# Swapping side chains on a nanobody against VuuB

The target was the FAD-binding FR-type domain of the ferric vulnibactin reductase VuuB from Vibrio vulnificus: VYPMLLDFVRKETISKNLLRVTLTGEDLIGFPEDQNGSHIKVFFPNQASGILQLPVREGDNVIWPEHKPVPRAYSVRQYRAAVNELDIDFVTHGEETPGGGWALKADIGSQIGLIGPAGPDPLI

The starting binder was a nanobody (VHH) of 115 residues: QLQLVESGGGLVQAGGSMRLSCAASRNGDFASIGWHRQAPGKQRELVAKIILGIELVADSVKGRFTISRDNTKNTVYLQMNSLKVEDTAVYYCAARLKGQPPEYWGQGTQVTVSS

Residues are numbered sequentially along each chain, without an antibody numbering scheme. All structures and binding effects here were computed rather than measured.

## The site

The nanobody sat on a largely acidic surface. Binder Lys49, in CDR2, formed a salt bridge with Asp7 on a target strand, and binder Arg96, in CDR3, formed one with Asp27 in a target helix. Binder Ala31, Leu52 and Lys98 gathered around the neighbouring target Glu26.

In a target loop, Ile108 offered a hydrophobic surface to binder Leu46 and Leu56, while Asp107 lay close to the like charge of binder Asp59. Each design was compared with the baseline, meaning the best design up to that point, initially the starting nanobody.

## p.Arg96Gly

This swap removed the CDR3 side chain that paired with target Asp27. Grafting it onto the baseline loosened the predicted grip on the target.

The design could not be placed with confidence. Glycine has no charge and makes a loop more flexible, so losing the salt bridge and unsettling CDR3 were both plausible causes.

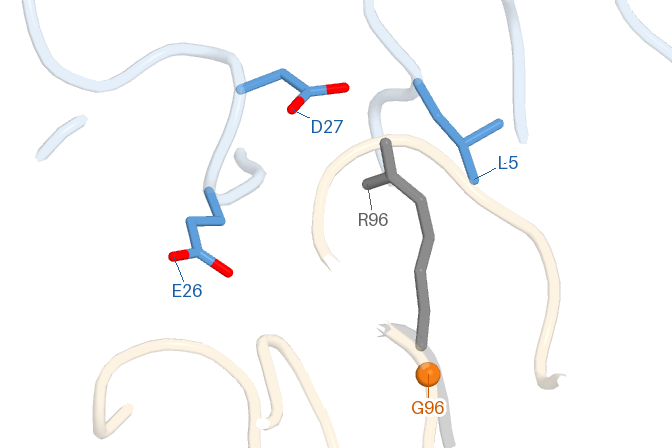
Binder swap p.Arg96Gly is shown with the old residue in gray, the new one in orange, and target Leu5, Glu26 and Asp27 in blue. The close-ups each come from a single predicted structure, whose polar contacts are dashed; the discussion ignores those that don't recur across predictions.

## p.Ile51His + p.Ile54Leu + p.Leu56Ile

In the binder's CDR2, Ile51 rested against target Asp7 and Leu56 against target Ile108, while Ile54 had no consistent partner. Relative to the baseline, predicted binding deteriorated.

No reliable pose emerged. A histidine ring may have fitted poorly at position 51, but leucine and isoleucine branch differently, so even the conservative swaps could have contributed.

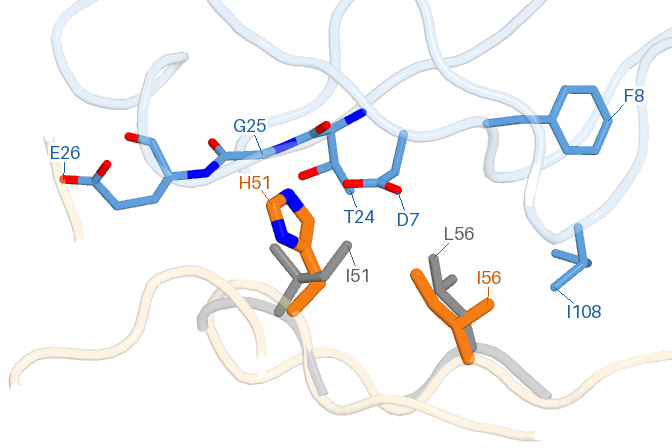
Swaps p.Ile51His + p.Leu56Ile are overlaid on the baseline pose near target Asp7, Gly25 and Ile108.

## p.Ile51Phe

Here binder Ile51, which lay against target Asp7, was changed alone. As far as predicted binding went, the swap was detrimental.

The binder's position became uncertain. Since phenylalanine is also hydrophobic, the likelier problem was shape, with a broad, rigid ring replacing a compact branched chain.

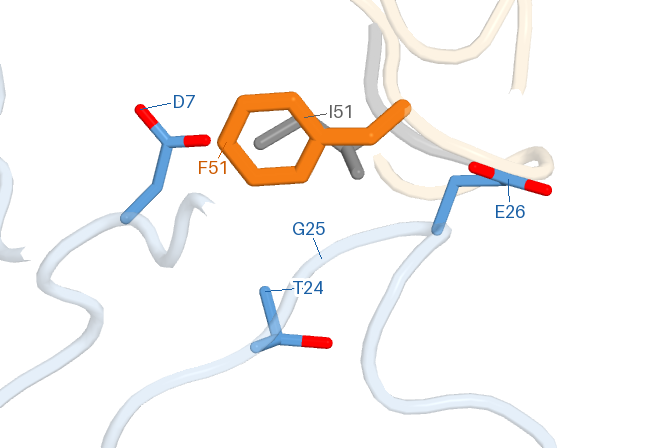
Swap p.Ile51Phe is overlaid on the baseline pose beside target Asp7, Thr24, Gly25 and Glu26.

## p.Lys98Glu

Binder Lys98, in CDR3, leaned on target Glu26, and this swap reversed its charge. In the model, it rendered the binder less sticky toward the target.

The new contacts could not be established. A carboxylate beside target Glu26, with Asp27 next along the helix, would probably have been repelled.

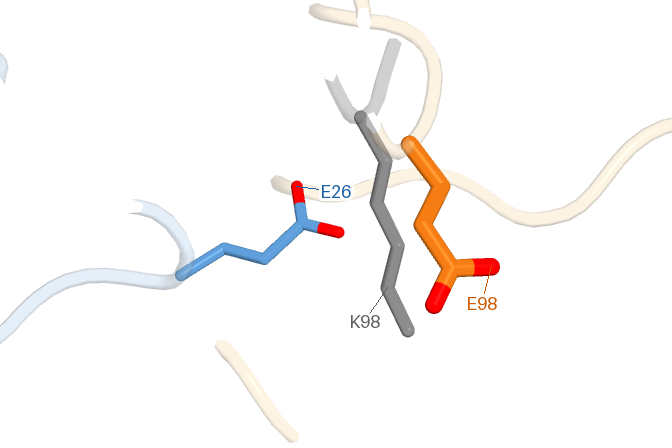
Swap p.Lys98Glu is shown with target Glu26.

## p.Ile51Tyr + p.Leu52Met + p.Leu56Ala

Within CDR2, binder Ile51 touched target Asp7, Leu52 touched target Glu26 and Ile29, and Leu56 touched target Ile108. Given these swaps, the model expected diminished binding.

It settled on no dependable arrangement. The ring at 51, the longer chain at 52 or the loss of hydrophobic surface at 56 could each have disturbed the packing.

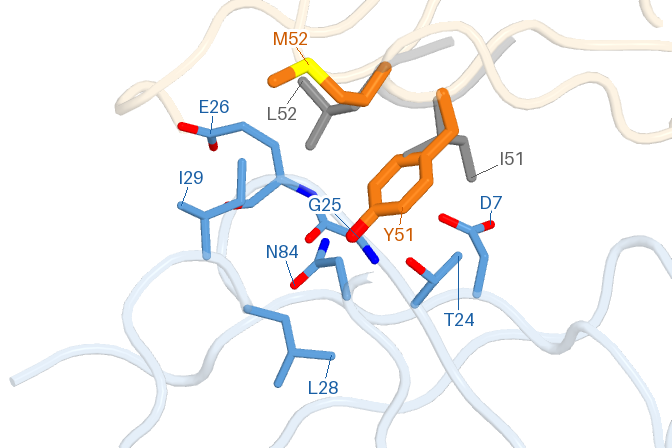
Swaps p.Ile51Tyr + p.Leu52Met are overlaid on the baseline pose near target Asp7, Gly25, Glu26 and Ile29.

## p.Lys49His + p.Leu56Arg + p.Arg96Lys

Binder Lys49 and Arg96 formed the salt bridges to target Asp7 and Asp27, and binder Leu56 met target Ile108. Adding these swaps to the baseline weakened its computed grip.

Without a trustworthy pose, several explanations remained open. Histidine is shorter than lysine and mostly uncharged at neutral pH, arginine brought charge to a hydrophobic contact, and lysine cannot reproduce arginine's forked hydrogen bonding.

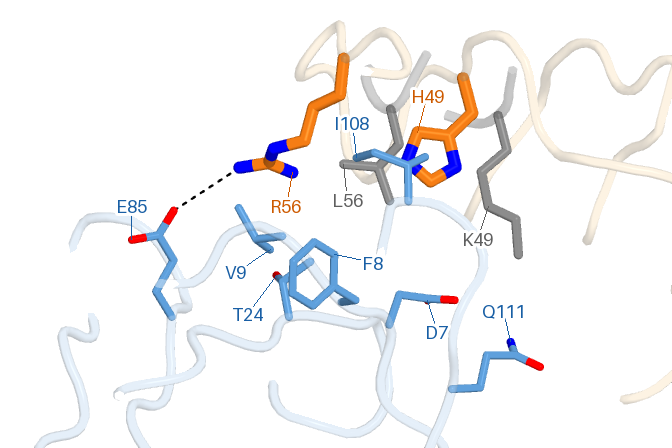
Swaps p.Lys49His + p.Leu56Arg appear with target residues including Asp7, Val9, Glu85 and Ile108.

## p.Ala58Lys + p.Arg96His + p.Pro101Glu

Binder Ala58, in CDR2, only grazed target Ile108. In CDR3, Arg96 paired with target Asp27, and Pro101 made no lasting contact. Compared with the baseline, modelled binding declined.

The complex was poorly defined. Every design that replaced Arg96 had fared worse, which made its salt bridge a suspect, although the new charges at 58 and 101 could also have mattered.

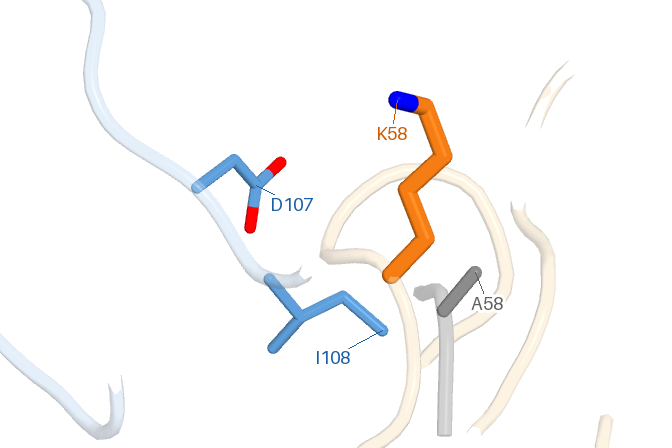
Swap p.Ala58Lys is shown beside target Asp107 and Ile108.

## p.Pro101Tyr

The baseline was still the starting nanobody, whose Pro101 had no steady partner on the target. For predicted binding, swapping it for tyrosine was beneficial, and this design became the baseline.

Tyr101 hydrogen-bonded to the backbone of target Pro3 and packed against target Pro3, Leu54 and Val56. Tyrosine probably suited this patch because its ring could cover nonpolar side chains while its hydroxyl could reach a polar backbone group.

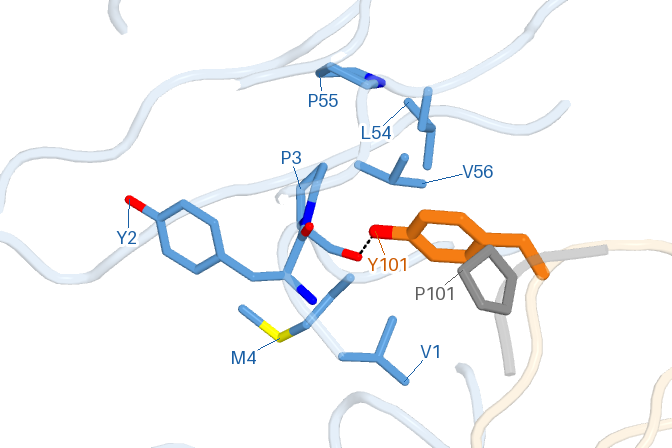
Swap p.Pro101Tyr appears with target residues including Tyr2, Pro3, Leu54 and Val56.

## p.Tyr101Leu

Leucine replaced binder Tyr101, which bonded to the backbone of target Pro3 and lay against Pro3, Leu54 and Val56. The swap made the binder far less sticky in the prediction.

No convincing pose was found. Leucine lacks both the flat ring and the hydroxyl, suggesting that hydrophobic character alone was insufficient here in this sequence background.

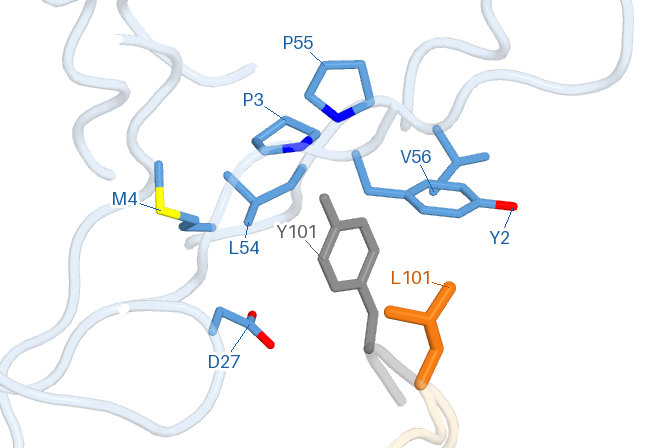
Swap p.Tyr101Leu is shown near target Tyr2, Pro3, Leu54 and Val56.

## p.Ala31Val

Binder Ala31, in CDR1, sat against target Glu26. With valine in its place, the model expected greatly diminished binding.

The design had no well-defined position on the target. Valine branches close to the backbone, and the space beside Glu26 may have had room for little more than alanine's methyl group.

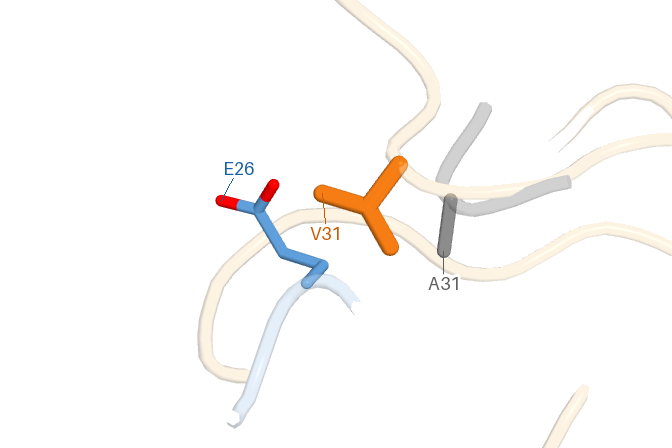
Swap p.Ala31Val is shown beside target Glu26.

## p.Val57Tyr + p.Gln100Asp + p.Tyr101Val

Binder Val57 brushed target Ile108, Gln100 had no regular contact, and Tyr101 engaged target Pro3, Leu54 and Val56. Grafting these swaps onto the baseline loosened its predicted grip considerably.

The resulting contacts were uncertain. Losing the tyrosine was one candidate cause, alongside extra bulk at 57 and another negative charge near an acidic surface.

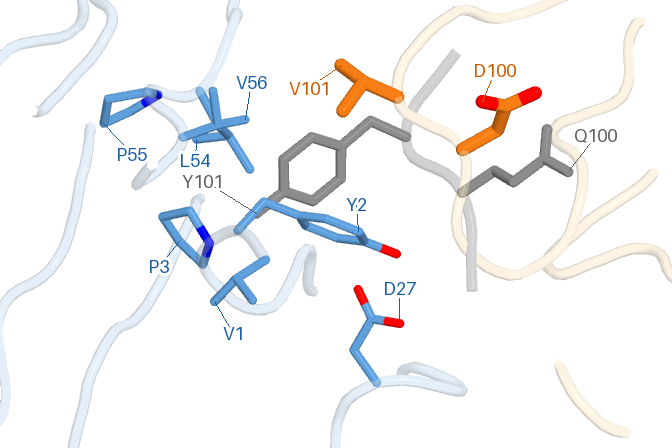
Swaps p.Gln100Asp + p.Tyr101Val appear with target residues including Pro3, Asp27, Leu54 and Val56.

## p.Tyr101Phe

This swap removed only the hydroxyl from binder Tyr101, the residue bonded to target Pro3 and packed against Leu54 and Val56. Relative to the baseline, computed binding deteriorated, so tyrosine stayed.

The pose was unreliable, but the setback was smaller than with leucine. That suggested both the ring and the hydroxyl contributed in this background.

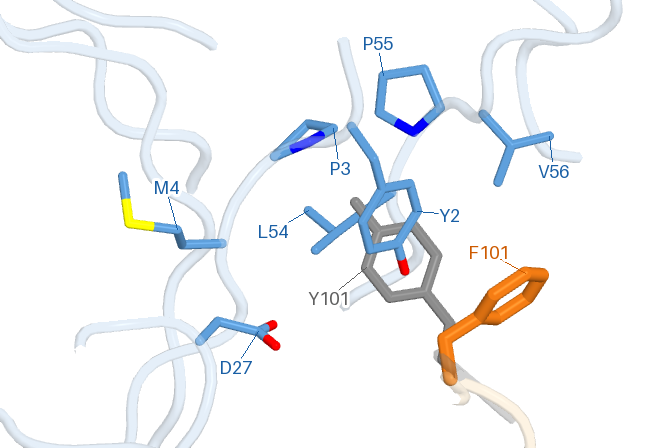
Swap p.Tyr101Phe is shown near target Tyr2, Pro3, Leu54 and Val56.

## p.Leu52Val

Binder Leu52, which rested on target Glu26 and Ile29, was shortened by one carbon. As far as modelled binding went, the swap was highly beneficial, and Val52 joined Tyr101 in the baseline.

Val52 touched the same target residues, so the contacts did not explain the large gain. A shorter, less flexible side chain may simply have fitted with less strain.

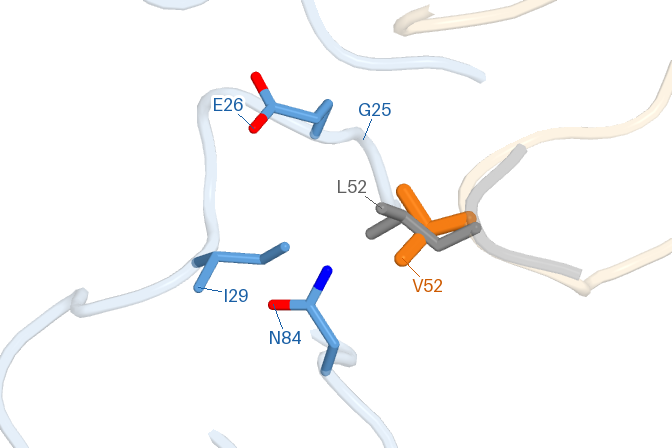
Swap p.Leu52Val is shown with target Gly25, Glu26, Ile29 and Asn84.

## p.Gly99Thr

Binder Gly99, in CDR3, made only glancing contact with target Glu26. Threonine left the modelled binder less sticky toward the target.

Thr99 packed against target Leu5 and Asp27 and hydrogen-bonded to Asp27. However, binder Arg96 lost its salt bridge to that aspartate, Lys98 left target Glu26, and Tyr101 lost its bond to target Pro3. The new contacts apparently did not repay these losses.

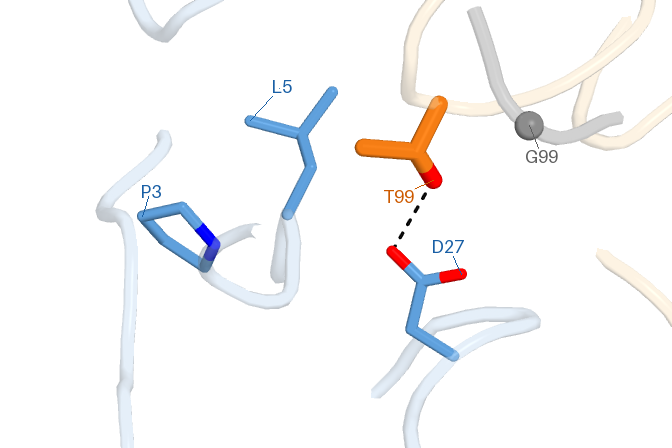
Swap p.Gly99Thr is shown near target Pro3, Leu5 and Asp27, with the baseline binder overlaid on the new pose.

## p.Gly99Ala

This design added just a methyl group to binder Gly99, at the edge of target Glu26. Given the swap, the model expected weaker binding, and glycine was kept.

Ala99 made a backbone hydrogen bond to target Glu26, and binder Gln100 gained hydrogen bonds to target Asp27 and the Pro3 backbone. Meanwhile, binder Leu46 lost target Gly109, and Arg96 lost its packing against target Leu5 and its Asp27 salt bridge. Both replacements at 99 broke that bridge, suggesting that glycine allowed the loop shape it needed.

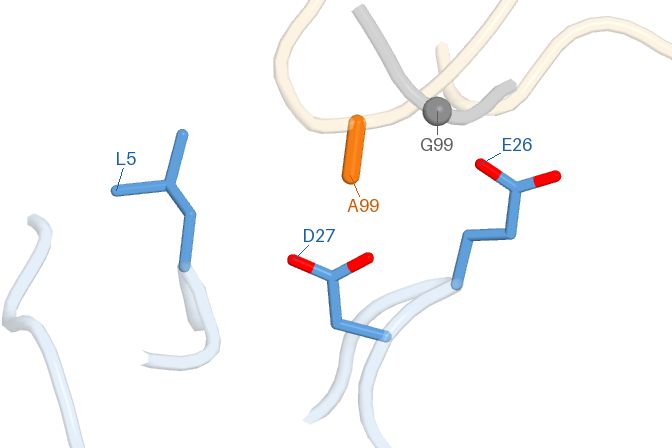
Swap p.Gly99Ala is shown near target Leu5, Glu26 and Asp27, with the baseline binder overlaid on the new pose.

## p.Ile51Val + p.Ile54Arg + p.Tyr101Leu

In the baseline, binder Ile51 met target Asp7 and Gly25, and Ile54 skimmed target Thr24 and Val83. Binder Tyr101 bonded to the backbone of target Pro3 and covered Pro3, Leu5, Leu54 and Val56. Grafting on these swaps greatly improved the predicted grip, and all were carried forward.

Arg54 packed against target Glu85, formed a salt bridge with it and hydrogen-bonded to the backbone of target Val83, despite the nearby positive charge of target Arg10. Val51 kept the Gly25 contact, while binder Leu56 gained target Asp7 and lost Val9. Leu101 lay against target Tyr2 and Leu54, and Tyr2 also gained a hydrogen bond with binder Arg96 and a backbone hydrogen bond with binder Gln100.

No swap could be credited separately. On its own, before Val52 was present, p.Tyr101Leu had been strongly unfavourable. The altered CDR2 may have offset that cost or seated the binder in a way that suited leucine.

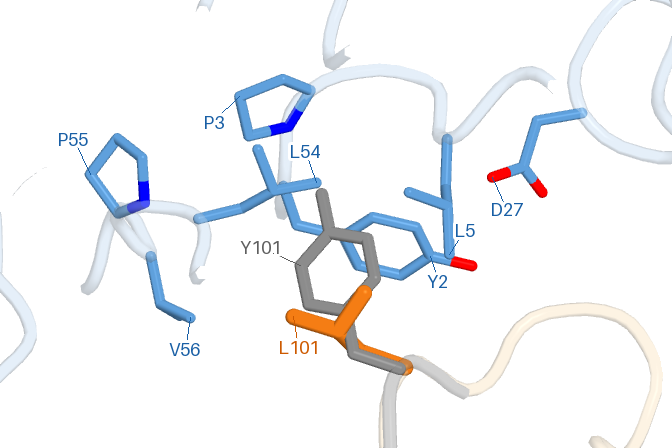
Swap p.Tyr101Leu appears with target residues including Tyr2, Pro3, Leu5 and Leu54.

## What the predictions favoured

The best design overall carried p.Ile51Val + p.Leu52Val + p.Ile54Arg + p.Pro101Leu relative to the start. Its predicted binding was far better, and its interface was modelled with confidence.

Its sequence was: QLQLVESGGGLVQAGGSMRLSCAASRNGDFASIGWHRQAPGKQRELVAKIVVGRELVADSVKGRFTISRDNTKNTVYLQMNSLKVEDTAVYYCAARLKGQLPEYWGQGTQVTVSS

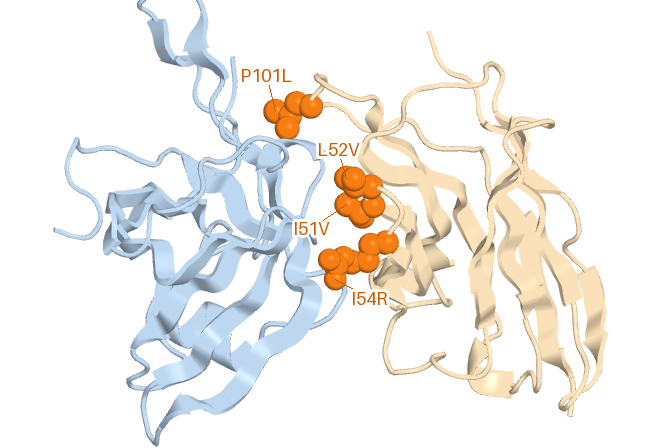
The whole final complex is shown with the target in pale blue, the binder in pale orange and the side chains that differ from the start as orange spheres.

The predictions favoured positive binder side chains facing the target's acids: Lys49 at Asp7, Arg96 at Asp27, Lys98 beside Glu26 and, within a combined change, Arg54 at Glu85. They also favoured compact nonpolar residues, Ala31, Val51 and Val52, against the target stretch containing Gly25, Glu26 and Ile29. Binder Leu46 and Leu56 supplied hydrophobic cover for target Ile108, although neither was varied alone.

Binder position 101 did best with a side chain that reached the nonpolar patch around target Leu54. Tyrosine led among the single swaps, whereas leucine succeeded only alongside the CDR2 changes, so a swap rejected in one background could still be useful in another.

The predictions argued against rings at binder position 51, extra bulk at 31, a negative charge at 98 and replacing Arg96. They also favoured leaving Gly99 alone, since new hydrogen bonds there came at the cost of the salt bridge to target Asp27.